Minibinder design against an HxlR-type helix-turn-helix protein

The target was an HTH hxlR-type domain-containing protein from Actinomycetes, possibly a single domain of it. Its site was a largely helical, leucine-rich surface bordered by a short strand and the N-terminal loop.

Target sequence: MDVRQHIAGISQKMLSQYLKSLVRYGLVERLVEPTVPPQVTYSLTPLGQSLAQQLCALLGWFSANTSALEAARQRYDGADSLDR

Starting binder, 73 residues in three helices: SKFLVAFFKLILIVLIKEFESSESEELQELLEEFSDFMEKVENGELTDEEEIMDKAIDLMMKAGKVYEKIKNQ

Modelled complex:
């Protein structure tokens, strides 16, 4: 995995800091391939994969409830409007 | 809000890993929005808690849609 190729709007410095933090907590591992030039890749550890499963489930919840969330917010915001 | 930024960093990396072989423009746009949001909160450009919460919820809803679309491909 080369995370840098998928993010155009994030500086390489910021992305490196994000990944370093995840490596520190054992969620991501950094692998260096001895090529010329050396290639660095990042992979989820088993612990990181476990966390990723929970985050994906949360994303699924938002996907399933987008219309309900939007409708509730619009009803609330419409009730705050007194120009009726 | 520092916790919220850390949380979004985790989600961003998970999305990239789950879809590392995808060439979705929607995913690319989402990642840029995540990055912009996190940067503005961290640098103090966005400080209003209600505005931060609204943006965070909007991004999570968008992320959910993008995730499901790519996962079903």
């Amino acid at each position: 995995m080369d995370v840098r190729q998928h993010i155009a709007g994030i500086s390489q410095k910021m992305l490196s800091q994000y990944l370093k933090s995840l490596v520190r907590y054992g969620l991501v591992e950094r692998l260096v391939e001895p090529t010329v030039p050396p290639q660095v890749t990042y992979s989820l550890t088993p612990l990181g994969q476990s966390l990723a499963q929970q985050l994906c489930a949360l994303l699924g919840w938002f996907s399933a409830n987008t219309s309900a969330l939007e409708a509730a917010r619009q009803r609330y915001d419409g009730a705050d409007s007194l120009d009726r | 809000s520092k916790f919220l930024v850390a949380f979004f960093k985790l989600i961003l990396i998970v999305l990239i890993k789950e879809f590392e072989s995808s060439e979705s423009e929607e995913l690319q746009e989402l990642l840029e929005e995540f990055s912009d949001f996190m940067e503005k909160v961290e640098n103090g450009e966005l400080t209003d808690e209600e505005e931060i919460m609204d943006k965070a919820i909007d991004l999570m809803m968008k992320a959910g849609k993008v995730y499901e679309k790519i996962k079903n491909q």

None of these binders was made or assayed, and all structures and binding effects were computed. Each mutant was built on, and compared with, the best design so far, called the reference. Swaps were always in the binder, and the residues they contacted belonged to the target.

The first mutant combined Val14Phe and Lys65Gln. Val14 lay against target Ala52 and Leu55, and Lys65 against Thr66. Predicted affinity roughly matched the reference, which stayed. The ring also reached Cys56 and Leu59, but neighbouring binder residues lost contacts along that same helix, perhaps cancelling the gain. Gln65 only grazed the target.

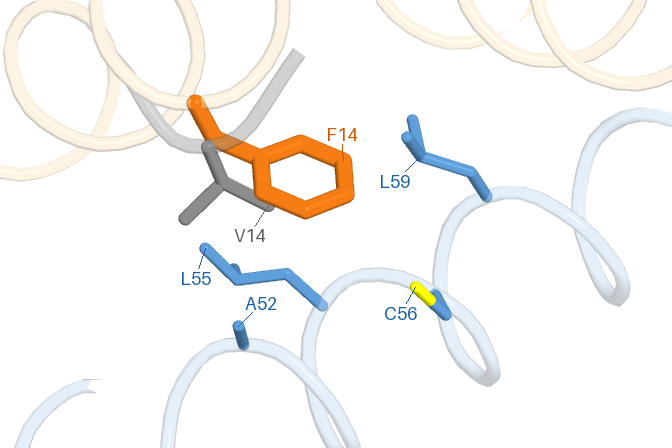
Val14Phe by target Ala52, Leu55, Cys56 and Leu59, with the old side chain gray, the new one orange and target residues blue. Each close-up shows one of several predicted models, with close polar atoms joined by dashes; the text goes by what most predictions agree on, which may be fewer bonds.

Ile16Lys and Glu68Gln replaced residues touching target Val3, His6 and Ile7, and Ser63, respectively. The modelled complex seemed far more loosely bound. The binder could not be placed reliably; a charge against the nonpolar Val3 and Ile7 was a plausible cause, though untested alone.

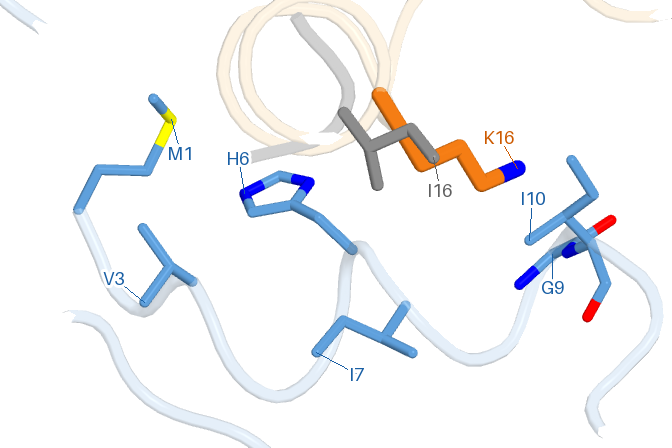
Ile16Lys near target Val3, His6 and Ile7.

Glu42Leu was paired with Met60Ile. Glu42 brushed target Met14 and Tyr18, while Met60 rested on Leu58 and Phe62. The predicted outcome was a decline in binding. Leu42 found no stable partner and Ile60 kept only Phe62, suggesting that methionine's reach mattered.

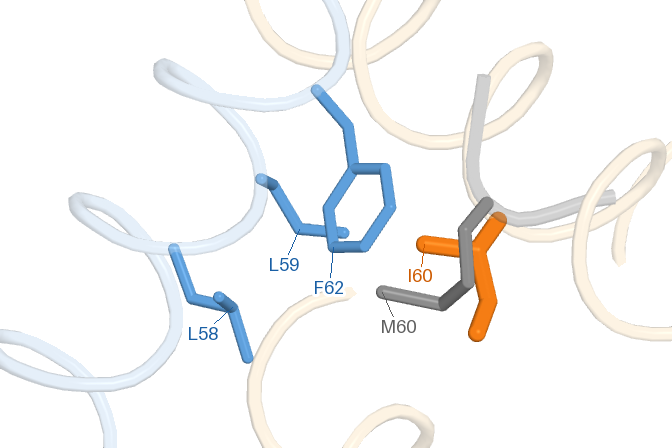
Met60Ile beside target Leu58, Leu59 and Phe62.

Leu10Phe enlarged a side chain lying on target Leu22 and Leu51. The mutant was predicted to be about affinity-neutral and was not kept. The ring added Leu27, Leu44, Gly48, Ala52 and Leu55, but contacts lost by binder Phe7, Leu15 and Lys17 may have offset this.

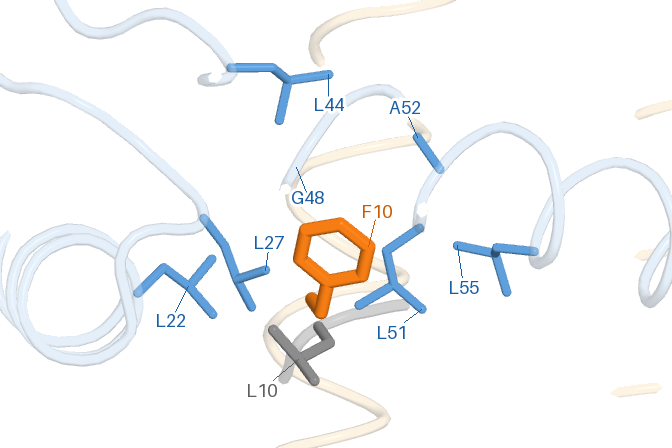
Leu10Phe among target Leu22, Leu27, Leu44, Leu51 and Leu55.

Gln28Glu charged a residue that skimmed target His6, Ile7 and Ala8. Binding was likely to be better, and this became the reference. Glu28 merely brushed His6, so its own contacts did not explain the gain. The binder shifted, bringing its Ile13 against target Leu27, Leu44 and Leu51 while its Leu10 drew back.

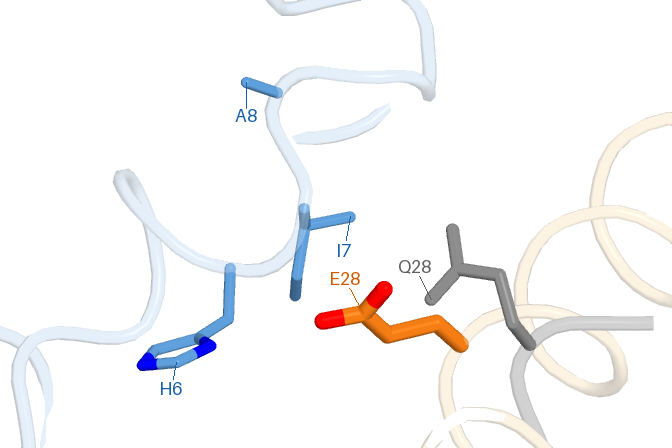
Gln28Glu near target His6, Ile7 and Ala8.

Met61Ser came with Ala63Val. Met61 spanned target Thr66, Leu69 and Glu70, and Ala63 touched Leu59. Computed affinity fell sharply. Val63 kept its partner, while Ser61 hydrogen-bonded to Thr66 and the Phe62 backbone, probably a poor trade for nonpolar coverage. The salt bridge from binder Asp58 to target Arg73 also disappeared.

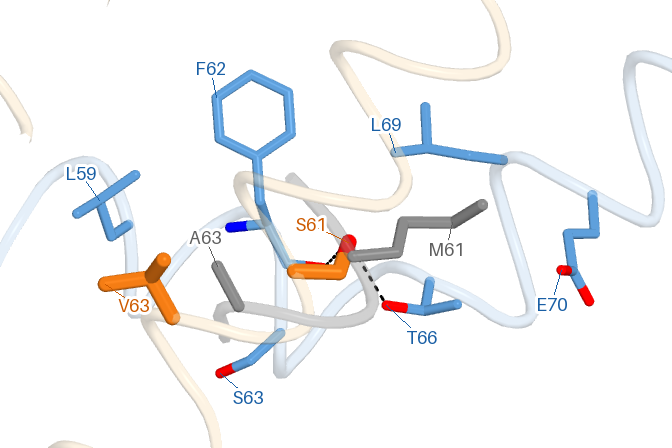
Met61Ser and Ala63Val with target Leu59, Phe62, Thr66, Leu69 and Glu70.

Ser35Asp altered a residue in slight contact with target Ile10, Met14 and Tyr18, and Met61Ile shortened the side chain over Thr66, Leu69 and Glu70. The predicted complex seemed looser. Asp35 met Met14 and hydrogen-bonded to Tyr18, but Ile61 missed Glu70 and the binder moved. As with serine, lost length at 61 may have contributed.

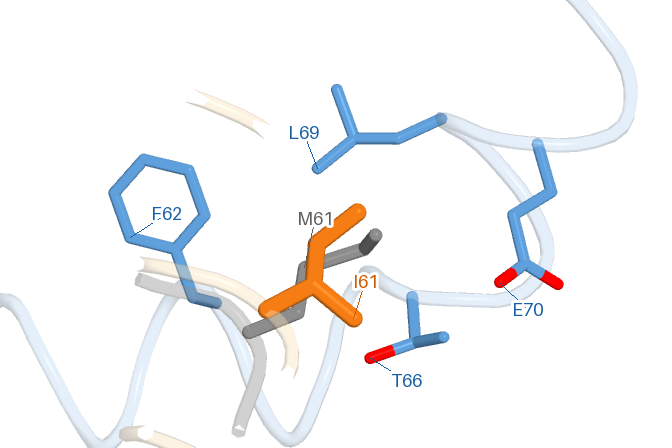
Met61Ile beside target Thr66, Leu69 and Glu70.

Phe19His and Asp58Glu changed a ring lying on target Met1 and Ile7 and the acid paired with Arg73. The result was a decline in predicted binding. His19 kept Ile7 and hydrogen-bonded to the His6 backbone, but left Met1. Glu58 lost the salt bridge despite retaining its charge, so geometry may have mattered.

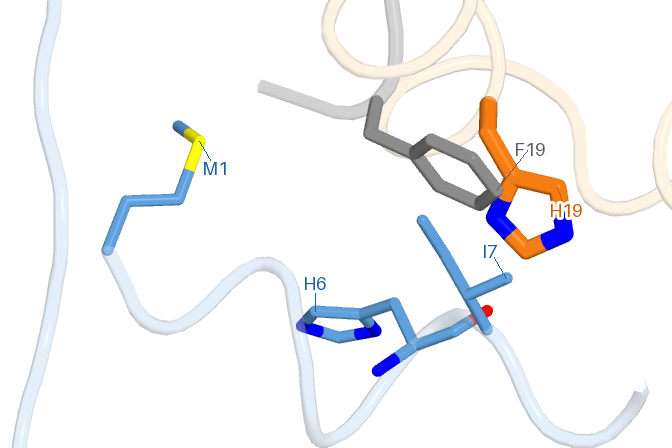
Phe19His near target Met1, His6 and Ile7.

Leu12Gln, Glu23Asp, Glu39Ser and Ala63Ile came together, at positions touching target Tyr18, Met1, Met14 and Leu59, respectively. The mutant was predicted to be strongly affinity-reducing. No dependable binding arrangement emerged, and the swaps could not be separated, though a polar glutamine would be expected to cover Tyr18 less well than leucine.

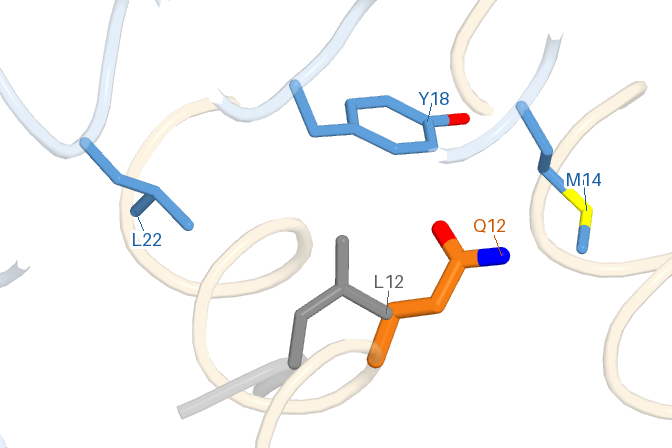
Leu12Gln near target Met14, Tyr18 and Leu22.

Phe7Leu and Lys17Asn shortened residues resting on target Leu58 and Leu44, respectively. Binding was likely to be comparable, and the reference stood. The binder shifted, Leu7 only grazed Leu55, and Asn17 touched Met1 and Leu44. Neither the ring nor the positive charge appeared essential.

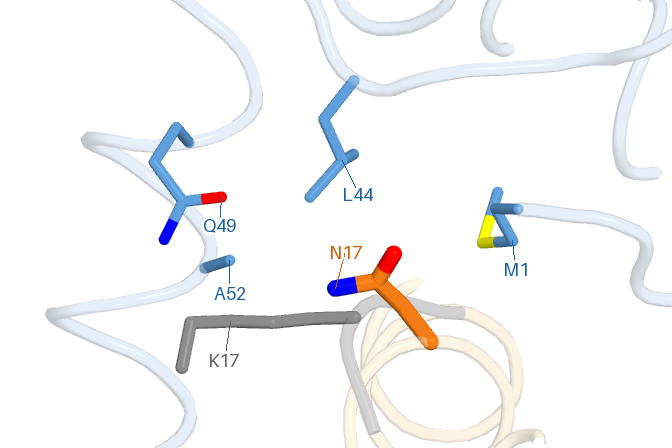
Lys17Asn beside target Met1 and Leu44.

The next mutant carried Phe7Ile, Leu10Phe, Lys17Met and Glu32Lys. Phe7 touched target Leu58, Leu10 now only skirted Leu22, Leu27, Leu51 and Leu55, Lys17 touched Leu44, and Glu32 touched Ile10. Predicted affinity increased, and all four swaps were carried forward. With the binder repositioned, Phe10 filled the leucine-lined pocket, Met17 stretched across Met1, Tyr42, Ser43 and Leu44, Lys32 met Gly9, and Ile7 grazed Leu55. Since Leu10Phe alone had been neutral, the ring may have needed the accompanying swaps or the earlier Glu28.

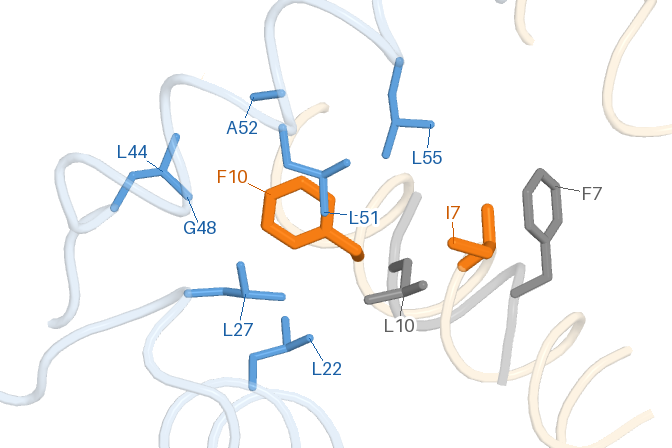
Leu10Phe and Phe7Ile with target Leu22, Leu27, Leu44, Leu51 and Leu55.

Ile16Val trimmed a residue against target Met1 and Ile7, and Glu20Gln neutralized one brushing Met1, Asp2 and Gln5. The modelled complex seemed less tightly bound. Gln20 hydrogen-bonded to the Arg4 backbone, and Val16 touched Val3 and Ile7. Binder positions 13 and 16 both lost Met1, possibly weakening the hold on the target's N-terminus.

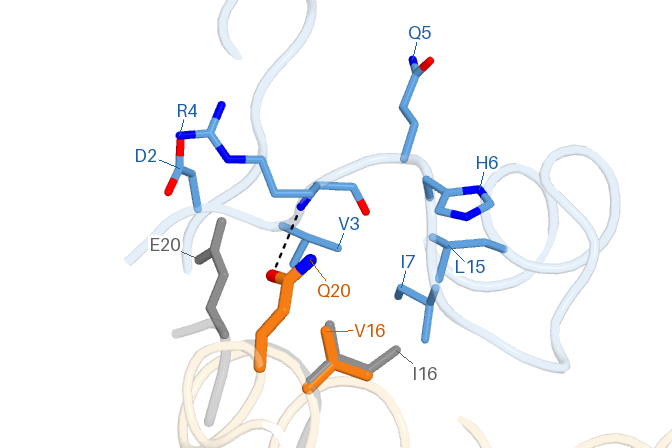
Glu20Gln and Ile16Val by target Val3, Arg4, Gln5 and Ile7.

Ile13Met, Glu28Gln, Lys32Gln and Ile57Val followed. Ile13 sat among target Met1, Tyr18, Leu19 and Leu22, while the others touched Ala8, Gly9 and Phe62, respectively. The predicted outcome was a steep decline. Met13 traded Met1 and Tyr18 for Leu15, Val57 lost Phe62, Gln32 stayed on Gly9, and Gln28 hydrogen-bonded to the Ala8 backbone. Lost packing and reversal of the earlier favorable swap at 28 could both have contributed.

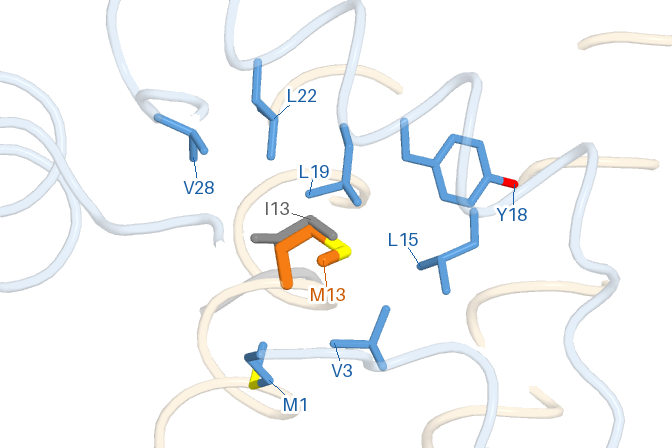
Ile13Met among target Met1, Leu15, Tyr18, Leu19 and Leu22.

Ala6Leu was combined with Met38Ile. Ala6 had no lasting target contact, and Met38 lay on target Tyr18. The mutant was predicted to be affinity-enhancing and became the reference. Leu6 reached Tyr25 and Ile38 kept Tyr18, while binder Lys9 and Glu39 gained hydrogen bonds to target Ser21 and Tyr18. Better coverage of this tyrosine-bearing helix was a likely reason.

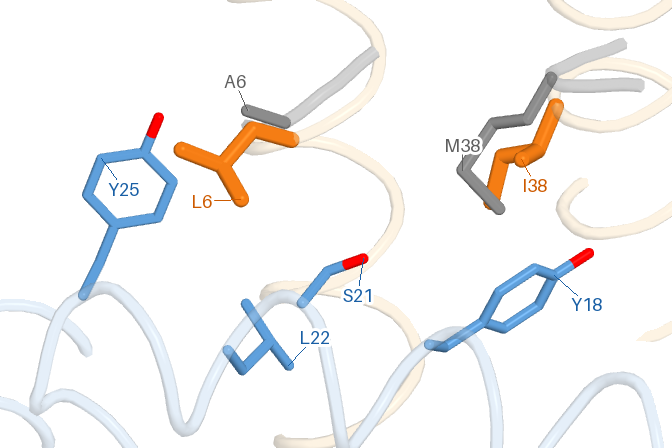
Ala6Leu and Met38Ile along target Tyr18, Ser21 and Tyr25.

Leu6Val and Glu20Asn shortened residues on target Tyr25 and Gln5, respectively. Binding was expected to be similar, so the reference remained. Val6 still reached Tyr25 and Asn20 hydrogen-bonded to Gln5, although binder Lys9 lost its bond to Ser21. A smaller branched side chain seemed sufficient at 6, and the charge at 20 dispensable.

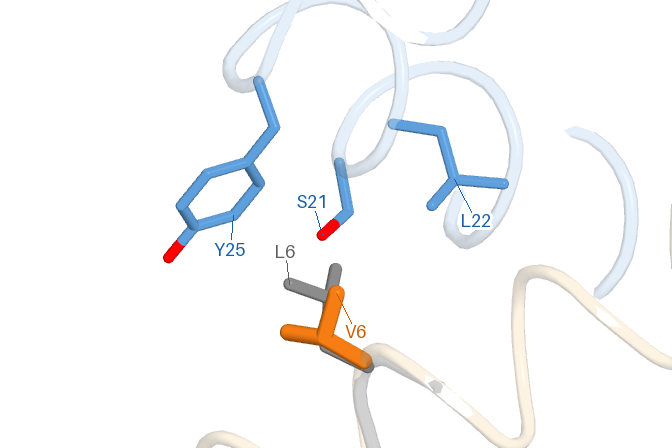
Leu6Val beside target Tyr25.

Asp54Pro and Glu68Pro replaced an acid salt-bridged to target Arg73 and another skimming Gly60 and Ser63. Computed affinity decreased. Pro54 lost the bridge and Pro68 only brushed Ser63. Prolines, which lack a backbone hydrogen-bond donor, may also have strained the binder's third helix.

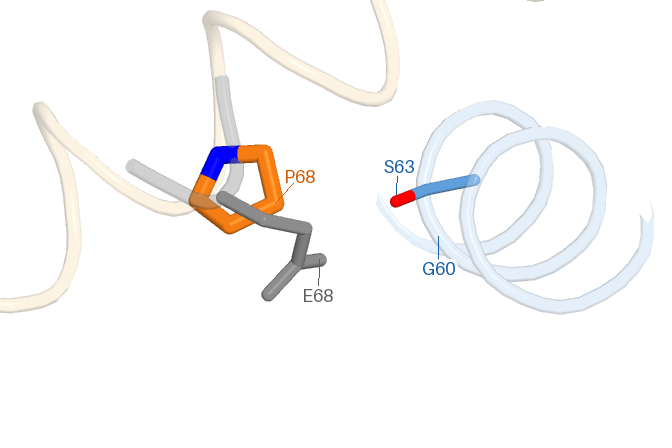
Glu68Pro near target Gly60 and Ser63.

Ile11Arg was paired with Ala63Ile. Ile11 lay against target Leu55, and Ala63 just reached Leu59. The predicted complex seemed much more loosely bound. Both new side chains pressed on Leu59, and binder Val14 lost target Ala52. A charge among leucines was probably costly, but crowding at 63 was also possible: every mutant enlarging that alanine fared far worse, though always alongside other swaps.

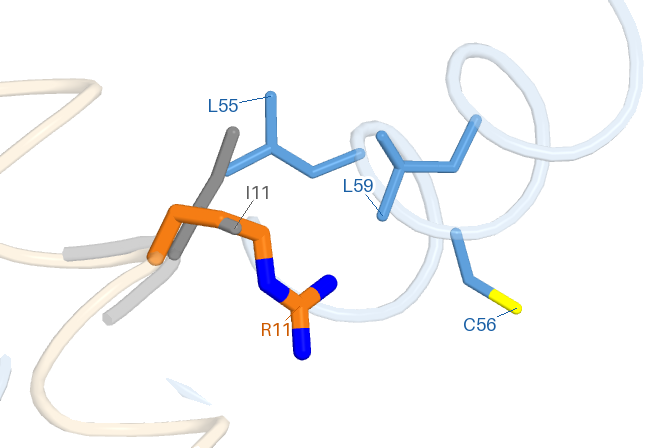
Ile11Arg beside target Leu55, Cys56 and Leu59.

The best design carried Ala6Leu, Phe7Ile, Leu10Phe, Lys17Met, Gln28Glu, Glu32Lys and Met38Ile. It was predicted to bind far better than the start, with a confidently modelled interface.

Final binder: SKFLVLIFKFILIVLIMEFESSESEELEELLKEFSDFIEKVENGELTDEEEIMDKAIDLMMKAGKVYEKIKNQ

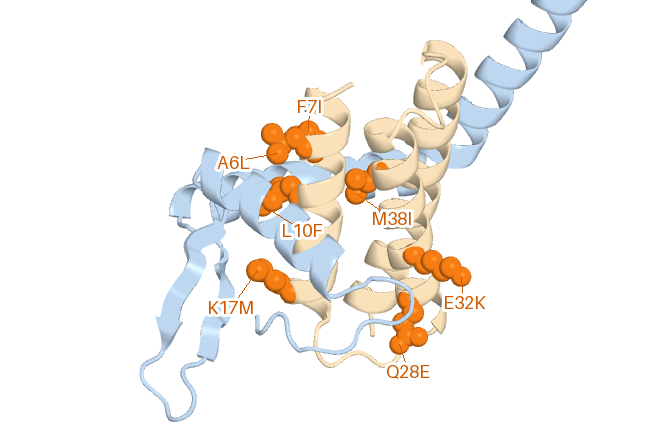
The final complex, with the target pale blue, the binder pale orange and side chains differing from the start as orange spheres.

The predictions favored a nonpolar face on the binder's first helix. Phe10 filled the pocket between target Leu22, Leu44, Leu51 and Leu55, though it helped only in combination. Around it, isoleucines at 11, 13 and 16 covered Leu55, Leu19 and Leu22, and Met1 and Ile7, respectively, while Met17 reached the target strand. Leucine or valine at 6 suited target Tyr25, and binder Leu12, Ile38 and Glu39 gathered around Tyr18. Glutamate was favored over glutamine at 28, for unclear reasons.

On the third helix, the predictions favored long methionines at 60 and 61 over the target stretch from Leu58 to Glu70, Ile57 on Phe62, and aspartates at 54 and 58 facing Arg73. Changes to avoid, all inferred from combined swaps, were charged or polar residues at 11, 12 and 16, shorter side chains at 60 and 61, bulk at 63, and prolines in this helix.